The target is a bacterial YCII-related domain-containing protein.

Target sequence: MKEYLLLFRNLSGENNYILTPQDMAEDMPAWQSWIGNIAMQGKLISTQPIEYEGKIVSNQGINQCPDKTESNLLVAGYLICKADDLTEVEGWSKNCPILKYPHGSVEIRPIIPFPNN

Starting antibody Fv, numbered sequentially along each chain: VH: EVQLVESGAEVKKPGSSVKVSCKASGDFFRLYLFSWVRQAPGQGLEWMGGIVPFFGTANYAQKFQGRVTITADESTSTAYMELSSLRSEDTAVYYCARKLFFVPRESPELRGSEVWGQGTTVTVSS VL: QSALTQPASVSGSLGQSVTISCTGSSSDGKSLNYVSWYQQHPGKAPNLMIYDTNRASGVSNRFSGSKSGNTASLTISGLQAEDEADYYCSSYAGFIVIVFGGGTKLTVL

The two are predicted to dock like this:
């Protein structure tokens, strides 16, 4: 089986887009169920939610992420799975809880395997 | 049949630490939420913290932050809770409880398969 | 405060119905989600009765759970003497953070 990285993105920013503990508690049952389908097939490798606040380091310096004066599409979490092909992962992703949000998305990236002898 | 086997009762002096174990049977150890819940005599249930071994890090109630350490050992299917700087107010029964954290949509009844240990009595006295 | 509020005690007569409430302490407009209900008899571990609004395996249909907004309710119909116990609600209060209500002692008259 190949490995895939899923990046969950959603809108963040001022006022109504900051993820609170209550927001996480409201969302958890749907996420637990969706991830549970993957996990009980033995296909779940890793997953974590990701805080919205962070920093971007570039040649131009260090910038705050998100910019507190703007709404941003940021990674809110990730999942690493194994699957037979991209079509299988795509099929799962259509039911991802992040998609209930107008700006929510799942980005699916095949992982390059590390060489083994 | 899944069971949780907690370690035996403990009598401790103030200022010491206690570590309670919770050995689980069955499959999918890393996919469960293992919670530690205490109950002082005549008092209600108090969630102390928990761990989903899949994530590898514990989450704690604010009241216990800094005094409690919760870990899991996948190779022995055992969760642990260590409470430090014990006081007489820490005299309680300490329960471990296990529920499936990742519940497949096809098997929603698994949410109702929560298991509790019979509790470990910890007595803190001079 | 992220505590769940329950009445300290409720009572009902044999054969009647009783309802125990569980209310979230925050009023920021969020609904109470995924509430569980536990029964505890003296000297025993708690026993899961309701998860969300569903009965746990082997639990009598006399027990039912419901939710409206920031309040969850456990209803016990056809009260029997064995229903006399302490009842606790619980909810998630964040990512893998759980909170219990203070408990309700049910007395069967």
């Amino acid at each position: 089986m190949k490995e895939y990285l899923l990046l969950f993105r959603n809108l963040s920013g001022e006022n109504n887009y900051i993820l609170t503990p209550q927001d996480m508690a409201e969302d958890m049952p749907a996420w637990q169920s969706w991830i549970g389908n993957i996990a009980m097939q033995g296909k779940l490798i890793s997953t974590q939610p990701i805080e919205y606040e962070g920093k971007i380091v570039s040649n131009q310096g260090i910038n705050q992420c998100p910019d507190k004066t703007e709404s941003n599409l940021l990674v809110a979490g990730y999942l690493i799975c194994k699957a037979d092909d991209l079509t299988e992962v795509e099929g799962w992703s259509k039911n991802c809880p992040i998609l209930k949000y107008p700006h929510g998305s799942v980005e699916i990236r095949p992982i390059i395997p590390f060489p083994n002898n | 049949e899944v069971q949780l086997v907690e370690s035996g009762a403990e009598v401790k002096k103030p200022g010491s630490s206690v570590k309670v174990s919770c050995k689980a049977s069955g499959d999918f150890f890393r996919l469960y939420l293992f919670s530690w819940v205490r109950q002082a005599p005549g008092q209600g249930l108090e969630w102390m913290g928990g761990i989903v071994p899949f994530f590898g890090t514990a989450n704690y109630a604010q009241k216990f932050q800094g005094r409690v350490t919760i870990t899991a050992d996948e190779s022995t299917s055992t969760a642990y809770m260590e409470l430090s700087s014990l006081r007489s107010e820490d005299t309680a029964v300490y329960y471990c409880a296990r529920k499936l954290f990742f519940v497949p949509r096809e098997s929603p009844e698994l949410r109702g398969s929560e298991v509790w240990g019979q509790g470990t009595t910890v007595t803190v006295s001079s | 405060q992220s505590a769940l509020t329950q009445p300290a005690s409720v009572s009902g007569s044999l054969g009647q119905s009783v309802t125990i409430s569980c209310t979230g302490s925050s009023s920021d407009g969020k609904s109470l989600n995924y509430v569980s209900w536990y029964q505890q008899h003296p000297g025993k571990a708690p026993n899961l009765m309701i998860y969300d609004t569903n009965r746990a395996s082997g639990v009598s249909n006399r027990f039912s759970g419901s939710k409206s907004g920031n309040t969850a309710s456990l209803t016990i119909s056809g009260l029997q003497a064995e229903d006399e116990a302490d009842y606790y609600c619980s909810s998630y209060a964040g990512f893998i953070v759980i909170v219990f209500g203070g408990g309700t002692k049910l007395t069967v008259l």

All structures and outcomes here are computed rather than measured, so read every effect on binding as a prediction.

## Step 1: heavy F54P

Predicted binding strength for heavy F54P is far lower than for the parent, the starting design. In the parent, this CDR-H2 phenylalanine lies against target L44, I45, S46 and T47, a mostly β-strand stretch. The variant cannot be placed reliably on the target. Proline shortens the side chain and restricts the backbone, and either change could unseat the loop.

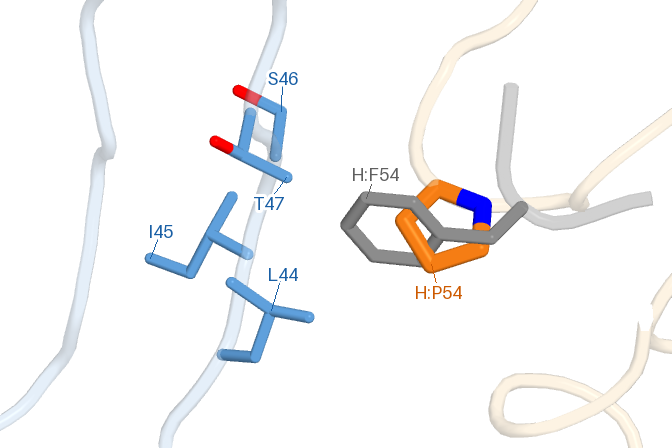
Heavy F54P beside target L44 to T47, with the old side chain gray, the new one orange and target residues blue. Only one of the repeated predictions is pictured each time, with dashes for its possible hydrogen bonds; a bond that most other predictions lack is treated as absent in the text.

## Step 2: heavy F102I

Under heavy F102I, the interface is expected to become much weaker. The parent's CDR-H3 phenylalanine rests on I35 in a target helix, while the variant has no dependable binding geometry. Isoleucine is also nonpolar, which suggests that hydrophobicity alone cannot replace the ring's reach and flat shape.

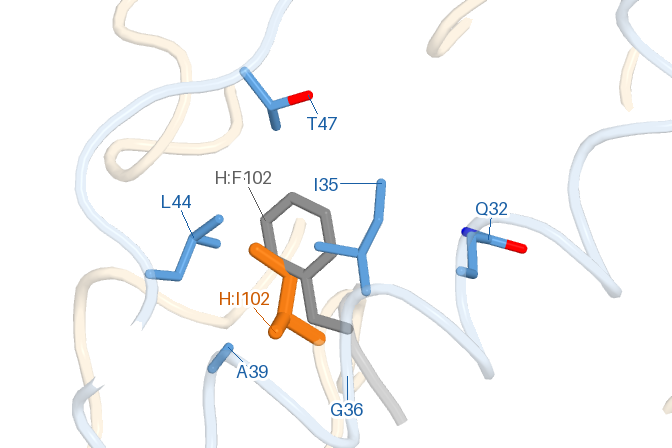
Heavy F102I laid onto the parent's pose, with target Q32, I35, G36, A39, L44 and T47.

## Step 3: heavy P104L

The heavy P104L variant is predicted to bind far less strongly. This CDR-H3 proline sits against helical target residues G36, N37 and M40; where leucine would sit is unresolved. A compact ring can approach a helix closely at a glycine, so leucine may be too bulky, or may leave the loop too flexible.

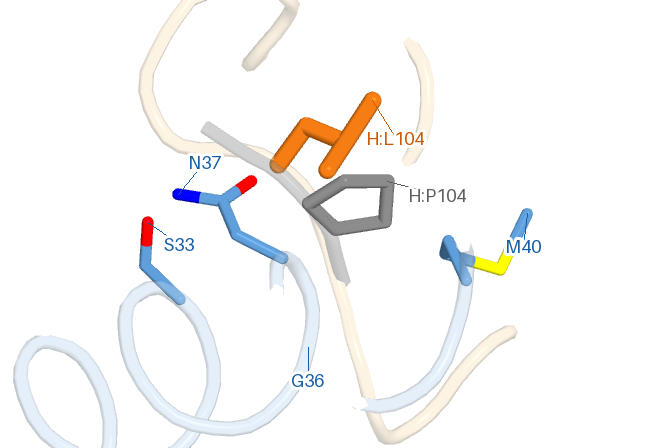
Heavy P104L near target S33, G36, N37 and M40.

## Step 4: heavy F55Q + heavy V103T

With heavy F55Q + heavy V103T in place, modelled binding is much worse. In the parent, heavy F55 covers target T47 and Q48, and heavy V103 shares a backbone-to-backbone hydrogen bond with target Q32. The variant's contacts are uncertain. Both mutations put polar groups where nonpolar ones were, but their effects cannot be separated.

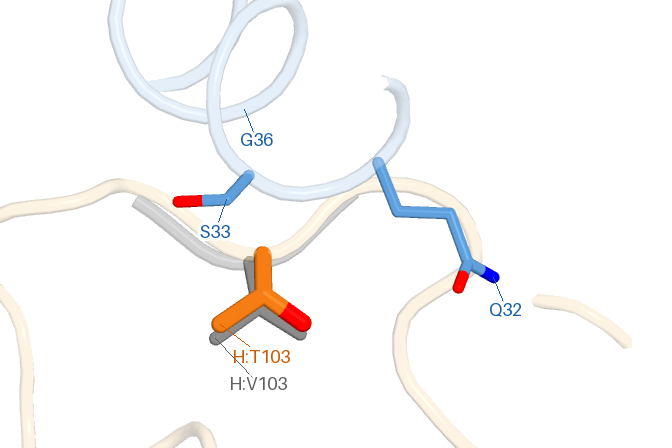
Heavy V103T laid onto the parent's pose, with target Q32, S33 and G36.

## Step 5: light Y92H

Computed binding strength for light Y92H is lower than for the parent. The CDR-L3 tyrosine contacts target M28 and hydrogen-bonds to target Q32. No trustworthy arrangement emerges for histidine, whose shorter, more polar side chain may struggle to serve both partners.

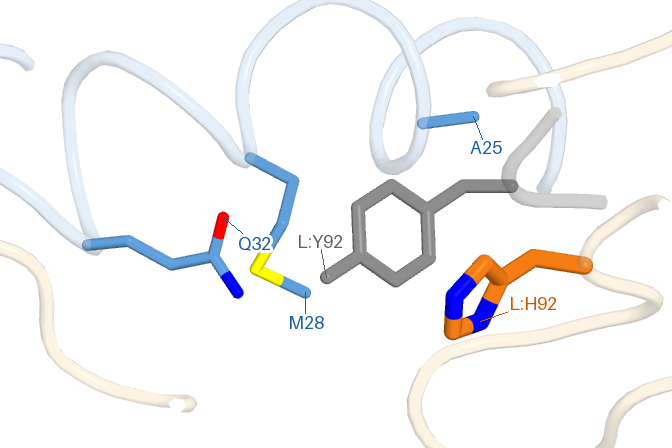
Light Y92H near target A25, M28 and Q32.

## Step 6: light S31T

Under light S31T, the predicted interface is about as strong as before. The CDR-L1 serine's backbone hydrogen bond to target Q22 gives way to a glancing threonine contact with target E26, and heavy P104 loses contact with target G36. Neither lost interaction appears essential here. The mutation is not kept.

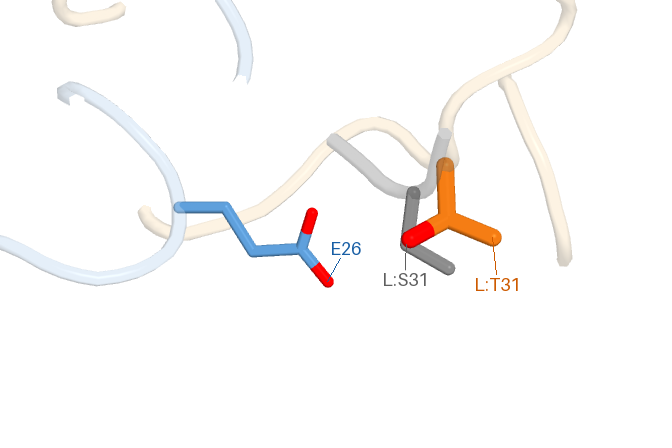
Light S31T beside target E26.

## Step 7: heavy F102S

The heavy F102S variant is expected to bind far less strongly, and its position on the target is unclear. Small, polar serine offers little to replace the ring against target I35. Alongside the isoleucine result, this points to a need for a broad nonpolar surface.

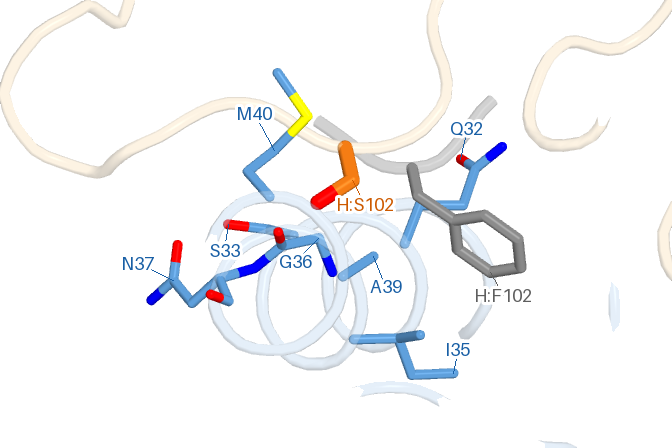
Heavy F102S laid onto the parent's pose, with target residues including Q32, I35, G36 and A39.

## Step 8: light N33R

With light N33R, the binder is predicted to hold the target about equally well. Arginine lies against target E26, as the CDR-L1 asparagine does, but no salt bridge appears despite their opposite charges. Meanwhile light K30 loses its salt bridge with target D23. The extra positive charge brings no evident net benefit, and the parent stays.

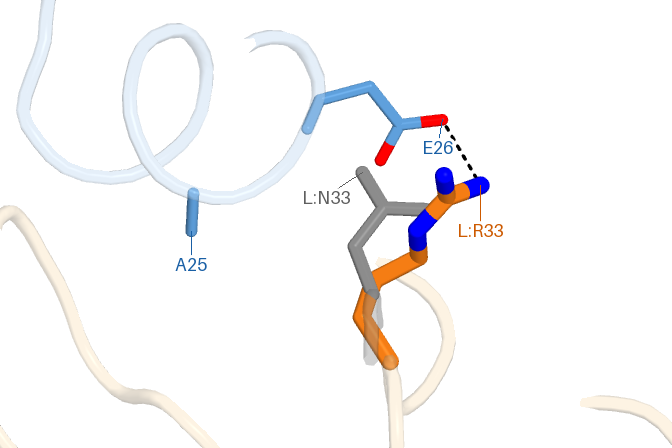
Light N33R beside target A25 and E26.

## Step 9: heavy F102P

Modelled binding strength for heavy F102P falls far below the parent's, and no reliable bound structure is found. Proline removes the aromatic ring that meets target I35, the same loss as with isoleucine and serine. It may also distort CDR-H3. The starting design remains the parent.

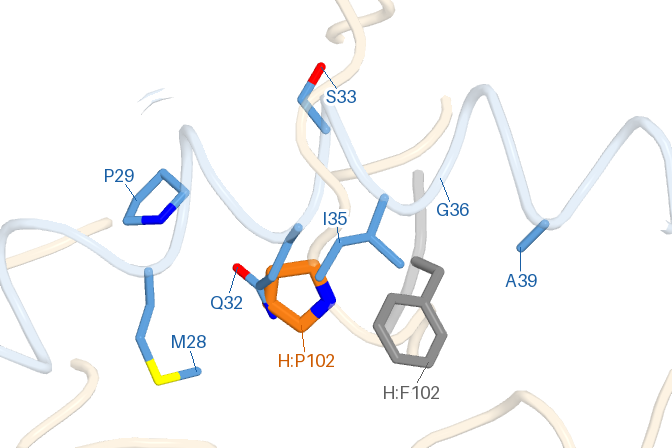
Heavy F102P laid onto the parent's pose, with target residues including M28, Q32, I35 and G36.

## Step 10: heavy R105E + light N33I

Under heavy R105E + light N33I, the interface is predicted to become stronger. Heavy E105 in CDR-H3 keeps the backbone hydrogen bond to target N37 and now also packs against that residue. Light I33 keeps the contact with target E26 and adds target A25, whose methyl group suits a nonpolar neighbor.

Elsewhere, heavy P104 loses contact with target G36, and heavy R111 loses its hydrogen bond to the backbone of target P29. The new packing may outweigh these losses, though neither mutation can be credited alone. Both enter the parent.

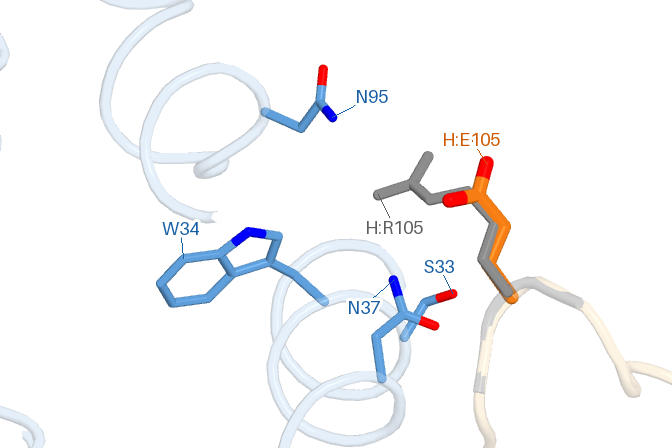
Heavy R105E near target S33, W34, N37 and N95.

## Step 11: light G29I

The light G29I variant binds more strongly in the prediction and becomes the parent. The CDR-L1 glycine has no consistent contact with the target, and isoleucine only brushes target Q22. So little contact hardly explains the gain; replacing a flexible glycine may steady the loop.

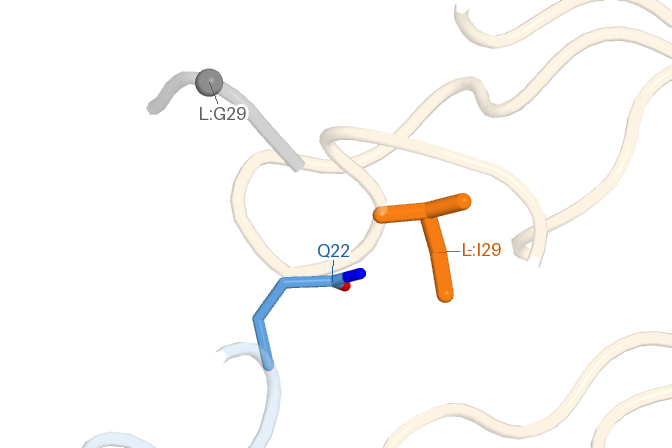
Light G29I beside target Q22, with the old binder laid onto the new pose.

## Step 12: heavy F54L

With heavy F54L in place, the binder is expected to bind better, and the mutation is carried forward. Where phenylalanine presses against target L44 to T47, leucine only grazes those residues and target Q48. However, heavy R30 gains a hydrogen bond to the backbone of target I45, and heavy F102 gains packing against target Q32. A smaller nonpolar side chain may let neighboring loops settle, without the backbone restriction that proline imposes.

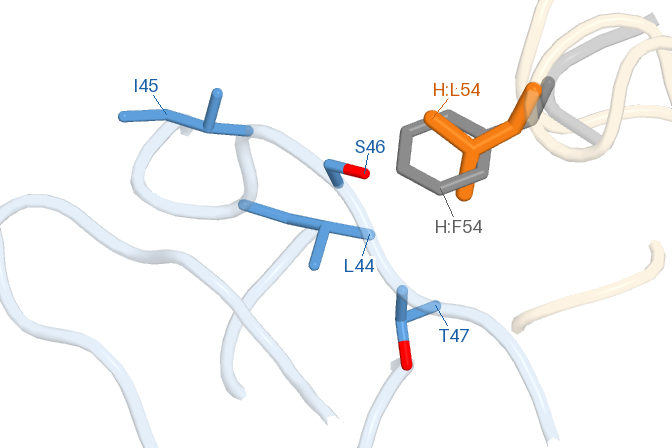
Heavy F54L beside target L44, I45, S46 and T47.

## Step 13: light F95I

Predicted binding strength for light F95I is roughly level with the parent. The CDR-L3 phenylalanine contacts target M24 and P49, whereas isoleucine reaches only the methionine. Light K30 gains a salt bridge with target D23, which may offset the reduced packing. The parent keeps phenylalanine.

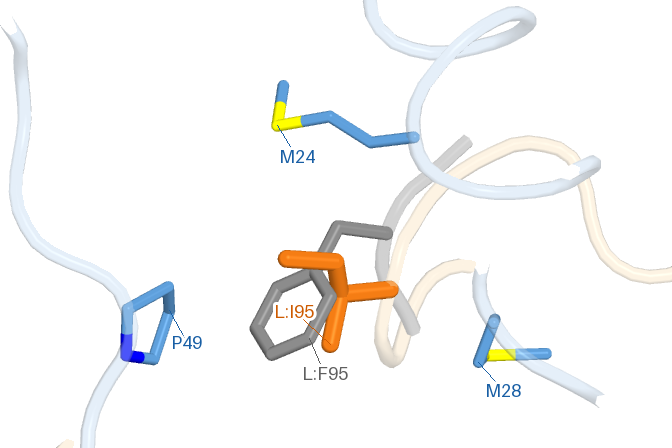
Light F95I near target M24, M28 and P49.

## Step 14: heavy F102H

Under heavy F102H, the computed interface becomes much weaker, so the mutation is dropped. Histidine still meets target I35 but loses phenylalanine's contact with target Q32. Its ring is flat, yet smaller and more polar. Taken together, the substitutions here suggest that size, shape and nonpolar character all matter.

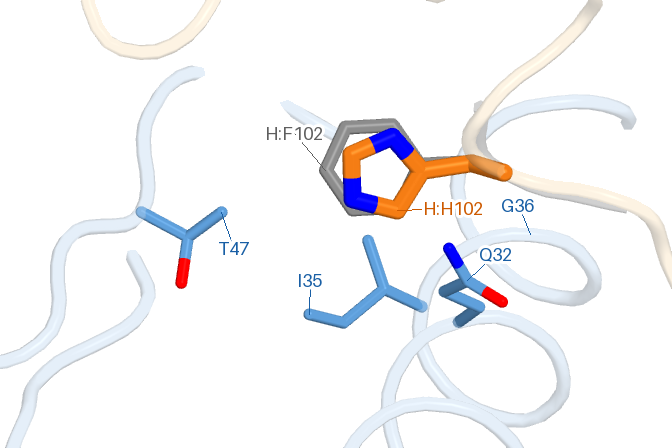
Heavy F102H near target Q32, I35, G36 and T47.

## Step 15: light I29T

The light I29T variant is predicted to bind about as strongly as the parent. Isoleucine's faint contact with target Q22 is replaced by a hydrogen bond from the threonine backbone to the same residue. Both side chains are β-branched, consistent with loop shape mattering more here than hydrophobicity. The parent keeps isoleucine.

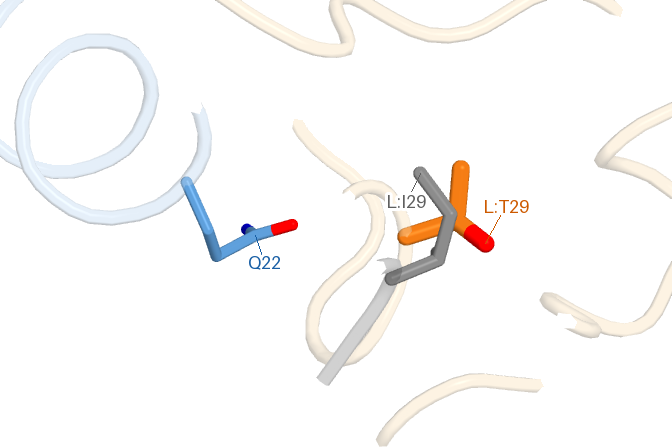
Light I29T beside target Q22.

## Final design

The best design carries heavy F54L + heavy R105E + light G29I + light N33I. It is predicted to bind far better than the start, with moderate confidence in the modelled interface.

Final sequences: VH: EVQLVESGAEVKKPGSSVKVSCKASGDFFRLYLFSWVRQAPGQGLEWMGGIVPLFGTANYAQKFQGRVTITADESTSTAYMELSSLRSEDTAVYYCARKLFFVPEESPELRGSEVWGQGTTVTVSS VL: QSALTQPASVSGSLGQSVTISCTGSSSDIKSLIYVSWYQQHPGKAPNLMIYDTNRASGVSNRFSGSKSGNTASLTISGLQAEDEADYYCSSYAGFIVIVFGGGTKLTVL

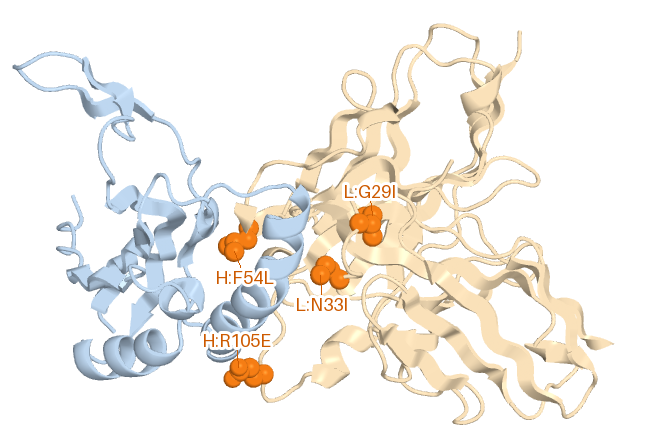
The whole final complex, with the target pale blue, the binder pale orange and side chains that differ from the start as orange spheres.

## What this target wants

The predictions favor a CDR-H3 fitted closely to the target's helical surface. Heavy F102 meets target Q32 and I35 and is best left as phenylalanine. Compact heavy P104 fits against target G36 and M40. Heavy F101 contacts target M28 and Q32, though no alternative to it is tested.

Along the target strand, the predictions prefer leucine to phenylalanine at heavy 54, with heavy R30 hydrogen-bonding to the backbone of target L44 and I45. Heavy F55 lays its ring against target T47 and Q48.

On the light chain, they favor tyrosine at 92 against target M28, and a β-branched residue over glycine at 29. Isoleucine at light 33, against target A25, E26 and P29, is favored as a pair with glutamate at heavy 105, next to target N37. Light 95 accepts phenylalanine or isoleucine against target M24, and light 31 accepts serine or threonine.

The predictions argue against smaller or more polar residues at heavy 102, proline at heavy 54, leucine at heavy 104, histidine at light 92, and making heavy 55 and 103 polar together.